Mutating a nanobody against a DjlA N-terminal domain

The target is a DjlA co-chaperone N-terminal domain-containing protein from Myxococcota, possibly just one domain of it. The site is mostly helical, mixing nonpolar side chains with charged ones. All structures and binding outcomes here are computed predictions, and none comes from an experiment.

Target sequence: MHEQDKAILQSLVSVAWADGAFEQREREMLEALIESFGASEEDAVEIRTYADKERTLEDIPLTELSADDRRLLIQHAVVLSWVDGVQHEKEIQFLERLREQLNIPEDEAKSLIEVANHRAKNLLKLLEEEAAKE

Starting nanobody: QVQLQESGGGLVQAGGSLRLSCAASGRIDGGYVMGWFRQAPGTEREFVAAIEVAFGIAYYADSVKGRFTISIDKAKNTVYLQMNSLKPEDTAVYYCAALKLEGGKFKNRYWGQGTQVTVSS

This is the structural model for those sequences.
Amino acid sequence: MHEQDKAILQSLVSVAWADGAFEQREREMLEALIESFGASEEDAVEIRTYADKERTLEDIPLTELSADDRRLLIQHAVVLSWVDGVQHEKEIQFLERLREQLNIPEDEAKSLIEVANHRAKNLLKLLEEEAAKE
Amino acid sequence: QVQLQESGGGLVQAGGSLRLSCAASGRIDGGYVMGWFRQAPGTEREFVAAIEVAFGIAYYADSVKGRFTISIDKAKNTVYLQMNSLKPEDTAVYYCAALKLEGGKFKNRYWGQGTQVTVSS
């Protein structure tokens, strides 16, 4: 596994912990991502061990993340923030904390979040419509 | 042209797990959304899960959130659906799809043959 990929996975773990609890479903998603990145057993153990401890946004390894990696993280967090088709105030406040931690300018983050929200709603609608077309 | 082949379906008891695989032949670039759909007899086909290839961002139907996880291995050109905490209502034929997203619409659509998942109580 590439070092940058490891930093991305550790950052996603930290985001998941900070957004709420790191429960069974988050653990299962982590295992799928570890496999998808082609992690060696050594790297997989390291990432699992990282996830076994409670993490905060300050645990994100910023020096290992490119500018594009940071933007990807906030886009993932936007998708995770939608609960039952609704984005609650708690999740909006979490996204602001994440923006600050990632050192993304407020206007750029607002634009990214707005685009990501629109994209997520539109894509879900398209997928539901596509299911019915057959 | 993209051809898709699902595998990993079968019979499982309620509460159990299965992992579906969808092997793609042909190039899957970042413009694709890879997805899983399902259809039980006498019902309309429904969306299950999808992943944007370019960003790795996953989307789920409400009925499977927290139980199913979609992932992609770009090197193997394969999409996975990890299905946990399975319920009898998850019984269906599961279809893999590759959907080319351009201009906010799906322009090209490729479908697999389907794999049967049966969840017994």
């Amino acid at each position: 596994m590439h070092e940058q990929d490891k930093a991305i996975l550790q950052s996603l773990v930290s985001v998941a912990w900070a957004d709420g609890a790191f429960e069974q479903r988050e653990r299962e998603m982590l295992e799928a991502l570890i496999e998808s990145f082609g992690a060696s057993e050594e790297d997989a153990v390291e990432i699992r061990t990282y996830a076994d401890k409670e993490r905060t946004l300050e645990d994100i390894p910023l020096t290992e993340l490119s500018a594009d990696d940071r933007r990807l993280l906030i886009q993932h967090a936007v998708v995770l923030s939608w609960v039952d088709g609704v984005q609650h105030e708690k999740e909006i406040q979490f996204l602001e904390r994440l923006r600050e931690q990632l050192n993304i300018p407020e206007d750029e983050a607002k634009s990214l979040i707005e685009v990501a929200n629109h994209r997520a709603k539109n894509l879900l609608k398209l997928l539901e419509e596509e299911a019915a077309k057959e | 042209q993209v051809q898709l082949q699902e595998s990993g379906g079968g019979l499982v008891q309620a509460g159990g797990s299965l992992r579906l695989s969808c092997a793609a032949s042909g190039r899957i670039d970042g413009g694709y959304v890879m997805g899983w759909f399902r259809q039980a007899p006498g019902t309309e086909r429904e969306f299950v899960a999808a992943i944007e290839v370019a960003f790795g961002i996953a989307y789920y139907a409400d009925s499977v959130k927290g139980r199913f996880t979609i992932s992609i291995d770009k090197a193997k050109n394969t999409v996975y659906l990890q299905m946990n905490s399975l319920k009898p209502e998850d019984t269906a034929v599961y279809y893999c799809a590759a959907l080319k997203l351009e201009g906010g619409k799906f322009k090209n659509r490729y479908w697999g043959q389907g794999t049967q998942v049966t969840v017994s109580s």

Residues are numbered sequentially along each chain, not by an antibody scheme. At the start, the nanobody's CDR2 loop meets the target around His76 and Arg119, CDR3 lies near target Leu126 and Glu130, and the framework adds further contacts. Every mutation is in the nanobody, and each candidate is built from, and compared with, the best design so far.

1. Phe106Val shrinks a CDR3 residue that rests on target Leu123, Leu126, Leu127 and Glu130. Predicted affinity rises, and the mutation is kept. Valine retains only Leu126 and Glu130, while nanobody Leu101 gains contact with Leu126 and nanobody Ser71 hydrogen-bonds to target Glu35. The benefit may come from these adjustments more than from valine itself.

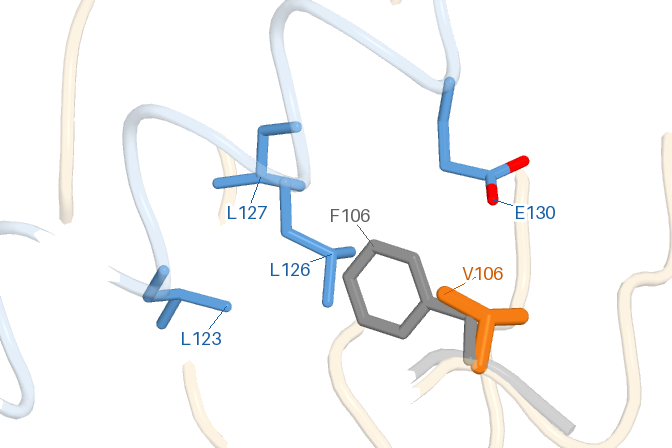
Phe106Val beside target Leu123, Leu126, Leu127 and Glu130, with the old side chain gray, the new one orange and the target's residues blue. Dashes in these pictures mark polar contacts in a single prediction; the text goes by what most predictions agree on, which may be fewer bonds.

2. Ile57Phe puts a ring on a CDR2 position that touches target Gln75, His76 and Val79. Predicted binding is essentially unchanged, so isoleucine stays. Phenylalanine holds those partners and adds Leu72, suggesting there is room for a larger nonpolar group but little reward.

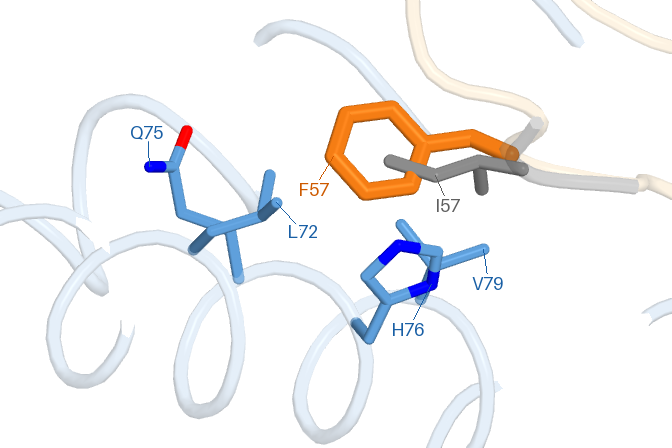
Ile57Phe with target Leu72, Gln75, His76 and Val79.

3. Lys105Glu reverses the charge of a CDR3 residue that only grazes target Leu126. Predicted affinity holds steady, and the mutation is dropped. Glutamate is just as peripheral, which probably explains why the charge matters so little. Elsewhere, nanobody Arg45 loses a hydrogen bond to the backbone of target Lys133.

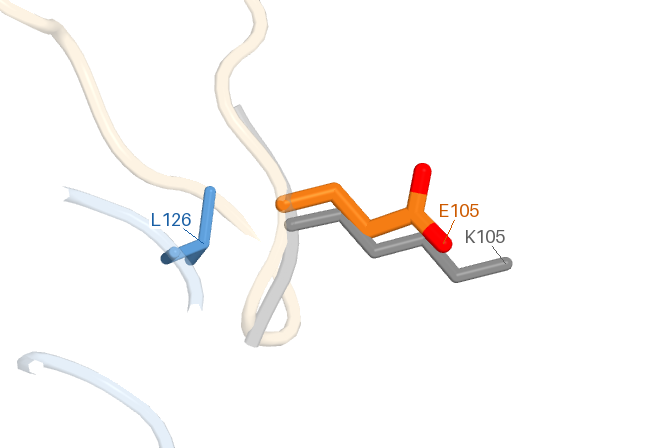
Lys105Glu near target Leu126.

4. Ala50Gln lengthens a small CDR2 side chain that sits against target Leu127. This candidate is expected to be a much weaker binder and is discarded. It yields no reliable pose, so its contacts are unknown. A plausible reading is that a long polar group fits poorly in a tight space against leucine.

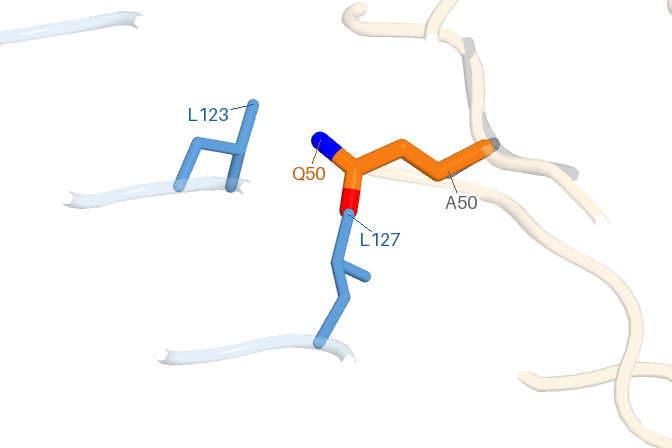
Ala50Gln overlaid on the earlier design's pose, with target Leu123 and Leu127.

5. Arg109Ser replaces a CDR3 arginine that forms a salt bridge with target Glu130 but lies near the positive Lys133. Predicted binding stays about level, and arginine remains. Serine hydrogen-bonds to Glu130, while nanobody Leu101 loses contact with target Leu126. Relief from charge repulsion may offset the lost attraction.

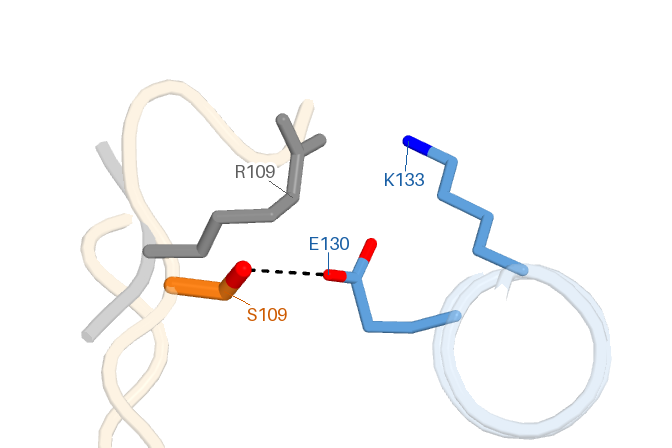
Arg109Ser with target Glu130 and Lys133.

6. Tyr59Phe removes the hydroxyl from a CDR2 residue lying on target Val79, Ala120, Leu123 and Leu124. Predicted affinity falls sharply, so tyrosine is retained. The variant cannot be placed with confidence. The hydroxyl appears to matter, though tyrosine's modelled contacts include no hydrogen bond to the target that would explain why.

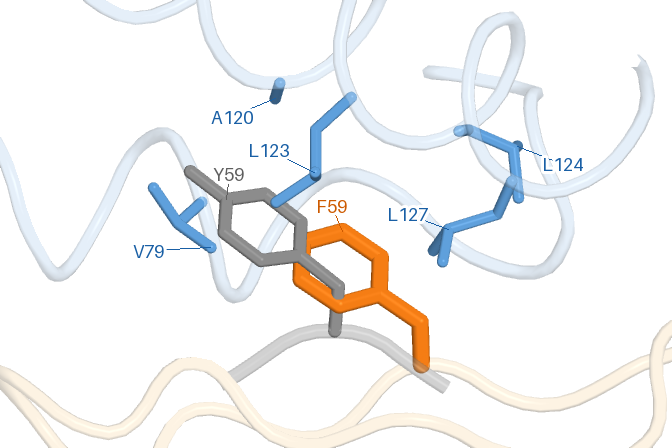
Tyr59Phe with target Val79, Ala120, Leu123, Leu124 and Leu127.

7. Phe55Tyr adds a hydroxyl to a CDR2 ring that leans on target Leu72 and Arg119, while its backbone hydrogen-bonds to His76. Predicted binding is improved, and Tyr55 joins Val106 in the best design so far. The Leu72 contact and backbone bond persist, but packing against Arg119 is no longer seen. A more polar ring may suit these partly charged surroundings, although no new contact accounts for the gain.

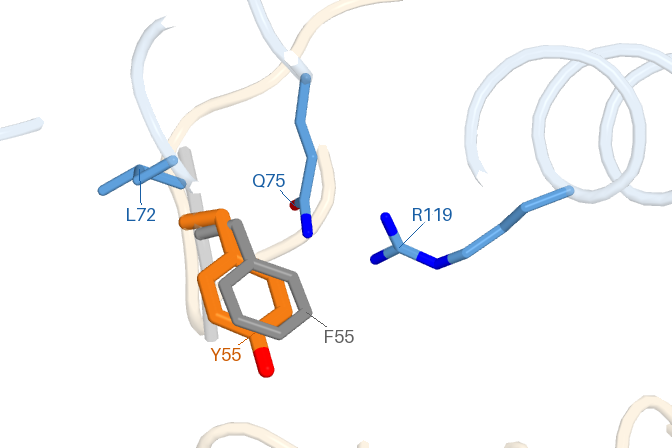
Phe55Tyr with target Leu72, Gln75 and Arg119.

8. Glu52Asp shortens a CDR2 acid that forms a salt bridge with target Arg119 and touches Leu123. Predicted affinity is about the same, so glutamate stays. Aspartate preserves both interactions, suggesting that either length serves. Other contacts shuffle: nanobody Tyr55 trades target Leu72 for Gln75 and His76, and nanobody Arg19 loses its salt bridge to target Glu35.

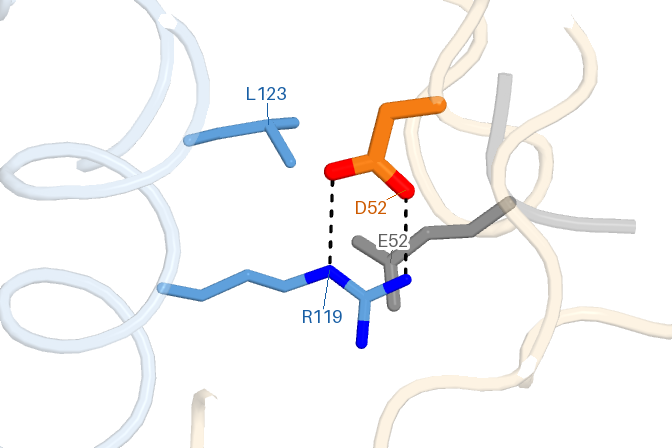
Glu52Asp with target Arg119 and Leu123.

9. Gly56Leu gives a side chain to a CDR2 position that only brushes target Leu33 and His76. The candidate is expected to be a much stronger binder, and Leu56 is carried forward. Leucine settles against target Ser36 and Phe37, probably burying surface that glycine could not cover. Nanobody Val33 and Arg109 also gain packing on target Leu123 and Glu130, respectively, while a backbone hydrogen bond between nanobody Ile72 and target Ser36 is lost.

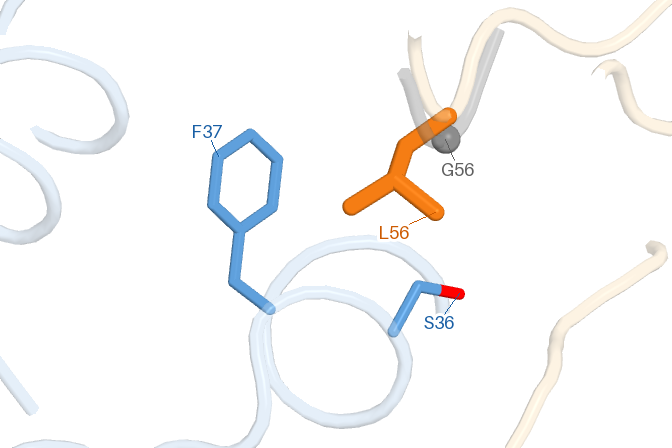
Gly56Leu with target Ser36 and Phe37.

10. Tyr59Met puts a flexible chain in place of the ring that spans target Val79, Ala120, Leu123 and Leu124. Predicted affinity is far lower, and the mutation is rejected. Methionine reaches only the two leucines, and nanobody Ile57 loses target Gln75. Nonpolar character alone seems insufficient here.

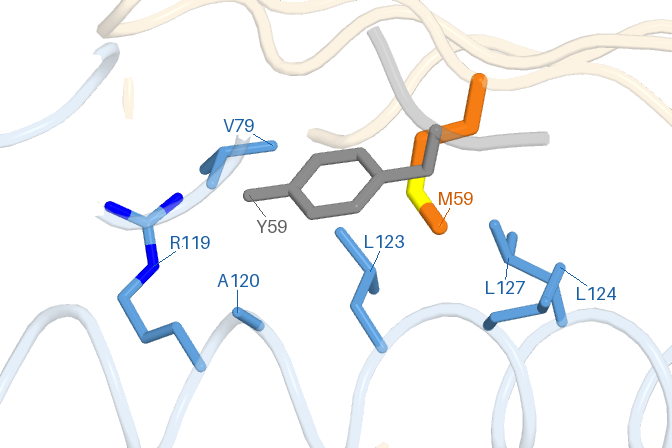
Tyr59Met with target Val79, Arg119, Ala120, Leu123, Leu124 and Leu127.

11. Tyr59Pro exchanges the same tyrosine, on its patch around target Val79 and Leu124, for a compact cyclic residue. This is expected to hurt badly, and it is not adopted. No dependable pose emerges. Proline lacks tyrosine's reach and a backbone NH, so it may both uncover the patch and distort the nanobody's strand.

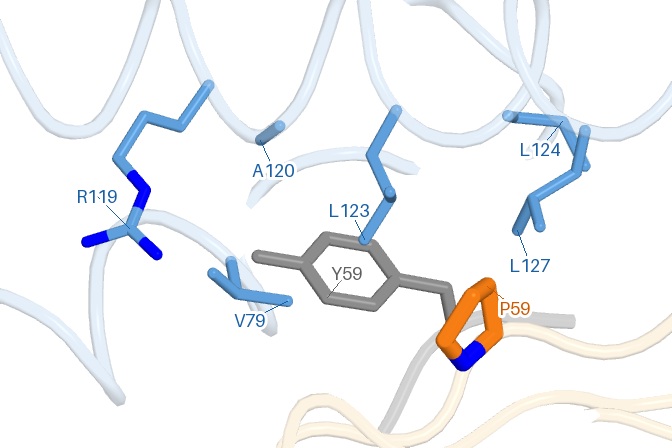
Tyr59Pro with target Val79, Arg119, Ala120, Leu123, Leu124 and Leu127.

12. Tyr59Ile sets a branched aliphatic group where the ring meets target Val79, Ala120, Leu123 and Leu124. Predicted binding is reduced, though less severely than with the preceding replacements, and tyrosine stays. Isoleucine touches Leu123, Leu124 and Leu127 but misses Val79 and Ala120. Packing along the leucines may partly compensate.

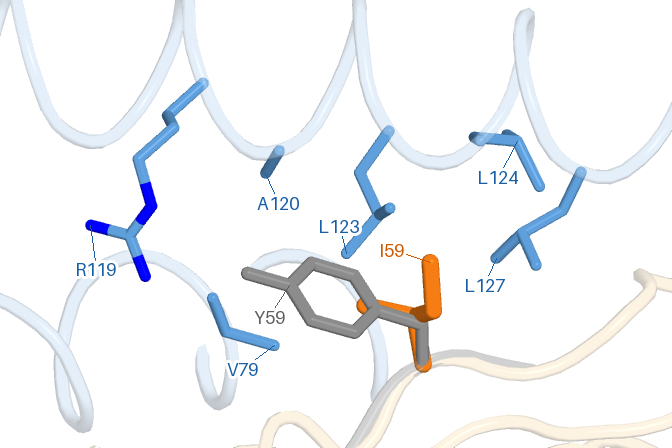
Tyr59Ile with target Val79, Arg119, Ala120, Leu123, Leu124 and Leu127.

13. Ile57Asn introduces a polar amide at the position resting on target Gln75, His76 and Val79. Predicted affinity drops steeply, and the candidate is set aside. Asparagine hydrogen-bonds to His76 and still touches Val79, but gives up its packing on Gln75 and His76. Since phenylalanine is tolerated, nonpolar coverage seems worth more here than this hydrogen bond.

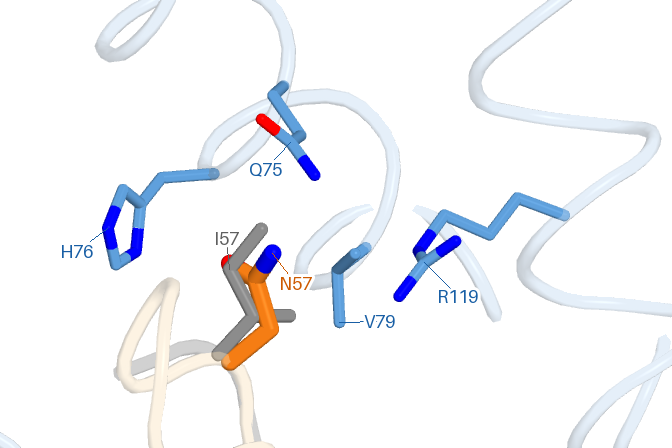
Ile57Asn with target Gln75, His76, Val79 and Arg119.

14. Val106Phe restores the original CDR3 ring where valine touches target Leu126 and Glu130. Predicted binding shows no clear change, so valine remains. Phenylalanine regains Leu123 and Leu127, while nanobody Leu101 loses Leu126 and nanobody Asp62 loses packing on target Asp84. These contacts may balance out, and valine's earlier advantage seems to depend on the rest of the design.

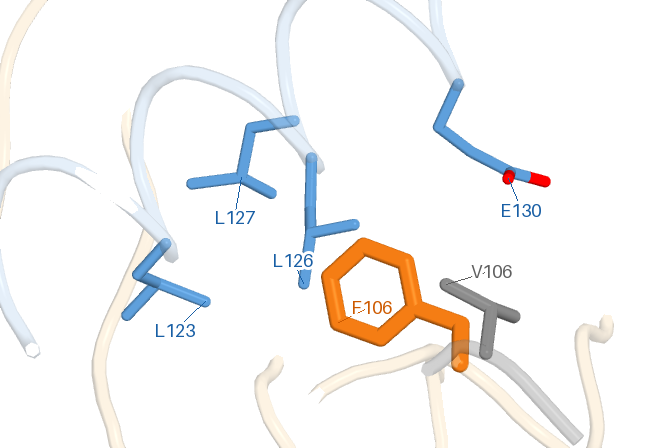
Val106Phe with target Leu123, Leu126, Leu127 and Glu130.

15. Val33Thr swaps a methyl for a hydroxyl on a CDR1 residue in contact with target Leu123. Predicted affinity barely moves, and the mutation is not kept. Threonine only skims Leu123 and Leu127, suggesting that close packing here contributes little.

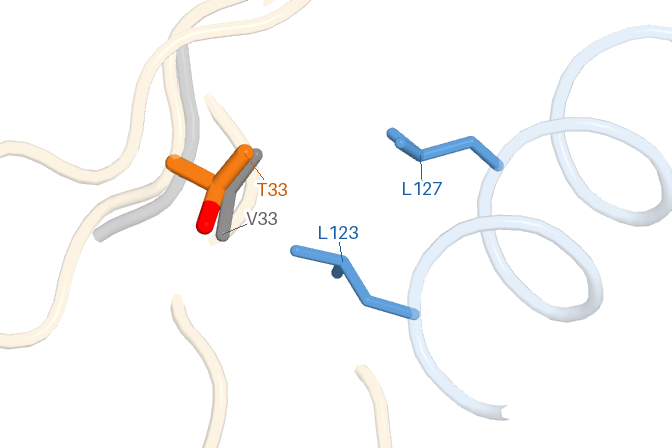
Val33Thr with target Leu123 and Leu127.

16. Tyr59Asp places a short acid where tyrosine covers target Val79, Ala120, Leu123 and Leu124. The candidate is expected to be a far weaker binder and is discarded. Aspartate hardly reaches Leu123, and nanobody Val33 and Ile57 lose contacts, although Tyr55 and Leu56 gain some. A small charged group is probably a poor match for this nonpolar surface.

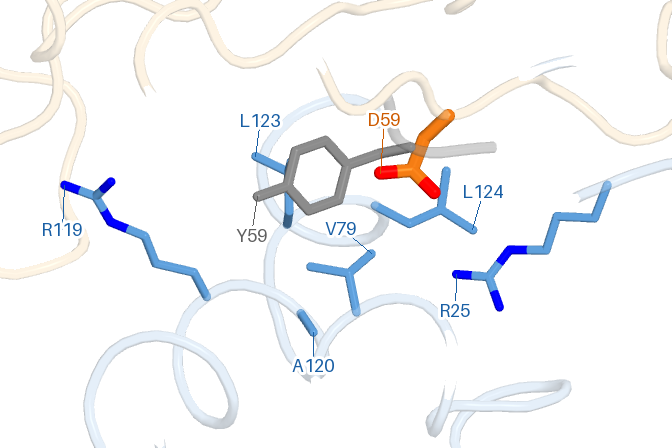
Tyr59Asp with target Arg25, Val79, Arg119, Ala120, Leu123 and Leu124.

The best design overall carries Phe55Tyr + Gly56Leu + Phe106Val. Its predicted affinity is far higher than that of the starting nanobody, and its interface is modelled with confidence.

Final sequence: QVQLQESGGGLVQAGGSLRLSCAASGRIDGGYVMGWFRQAPGTEREFVAAIEVAYLIAYYADSVKGRFTISIDKAKNTVYLQMNSLKPEDTAVYYCAALKLEGGKVKNRYWGQGTQVTVSS

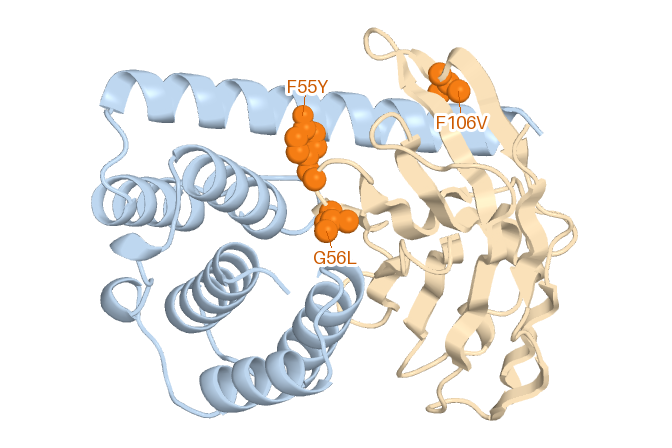
The final complex, with the target pale blue, the nanobody pale orange and the side chains that differ from the start as orange spheres.

For this target, the predictions favor a binder anchored by CDR2. They call for tyrosine at 59 over target Val79, Ala120, Leu123 and Leu124, and a sizable nonpolar residue at 57 against target Gln75, His76 and Val79. Leucine at 56, reaching target Ser36 and Phe37, is strongly preferred to glycine, and tyrosine at 55 is preferred to phenylalanine. Alanine suits position 50 beside target Leu127, and either acid at 52 can pair with target Arg119.

Nanobody positions 33, 105 and 109 tolerate the alternatives tried, and 106 accepts valine or phenylalanine once Tyr55 and Leu56 are present. The framework contacts are untested. The predictions argue against glutamine at 50, asparagine at 57 and every tested replacement for Tyr59, even phenylalanine.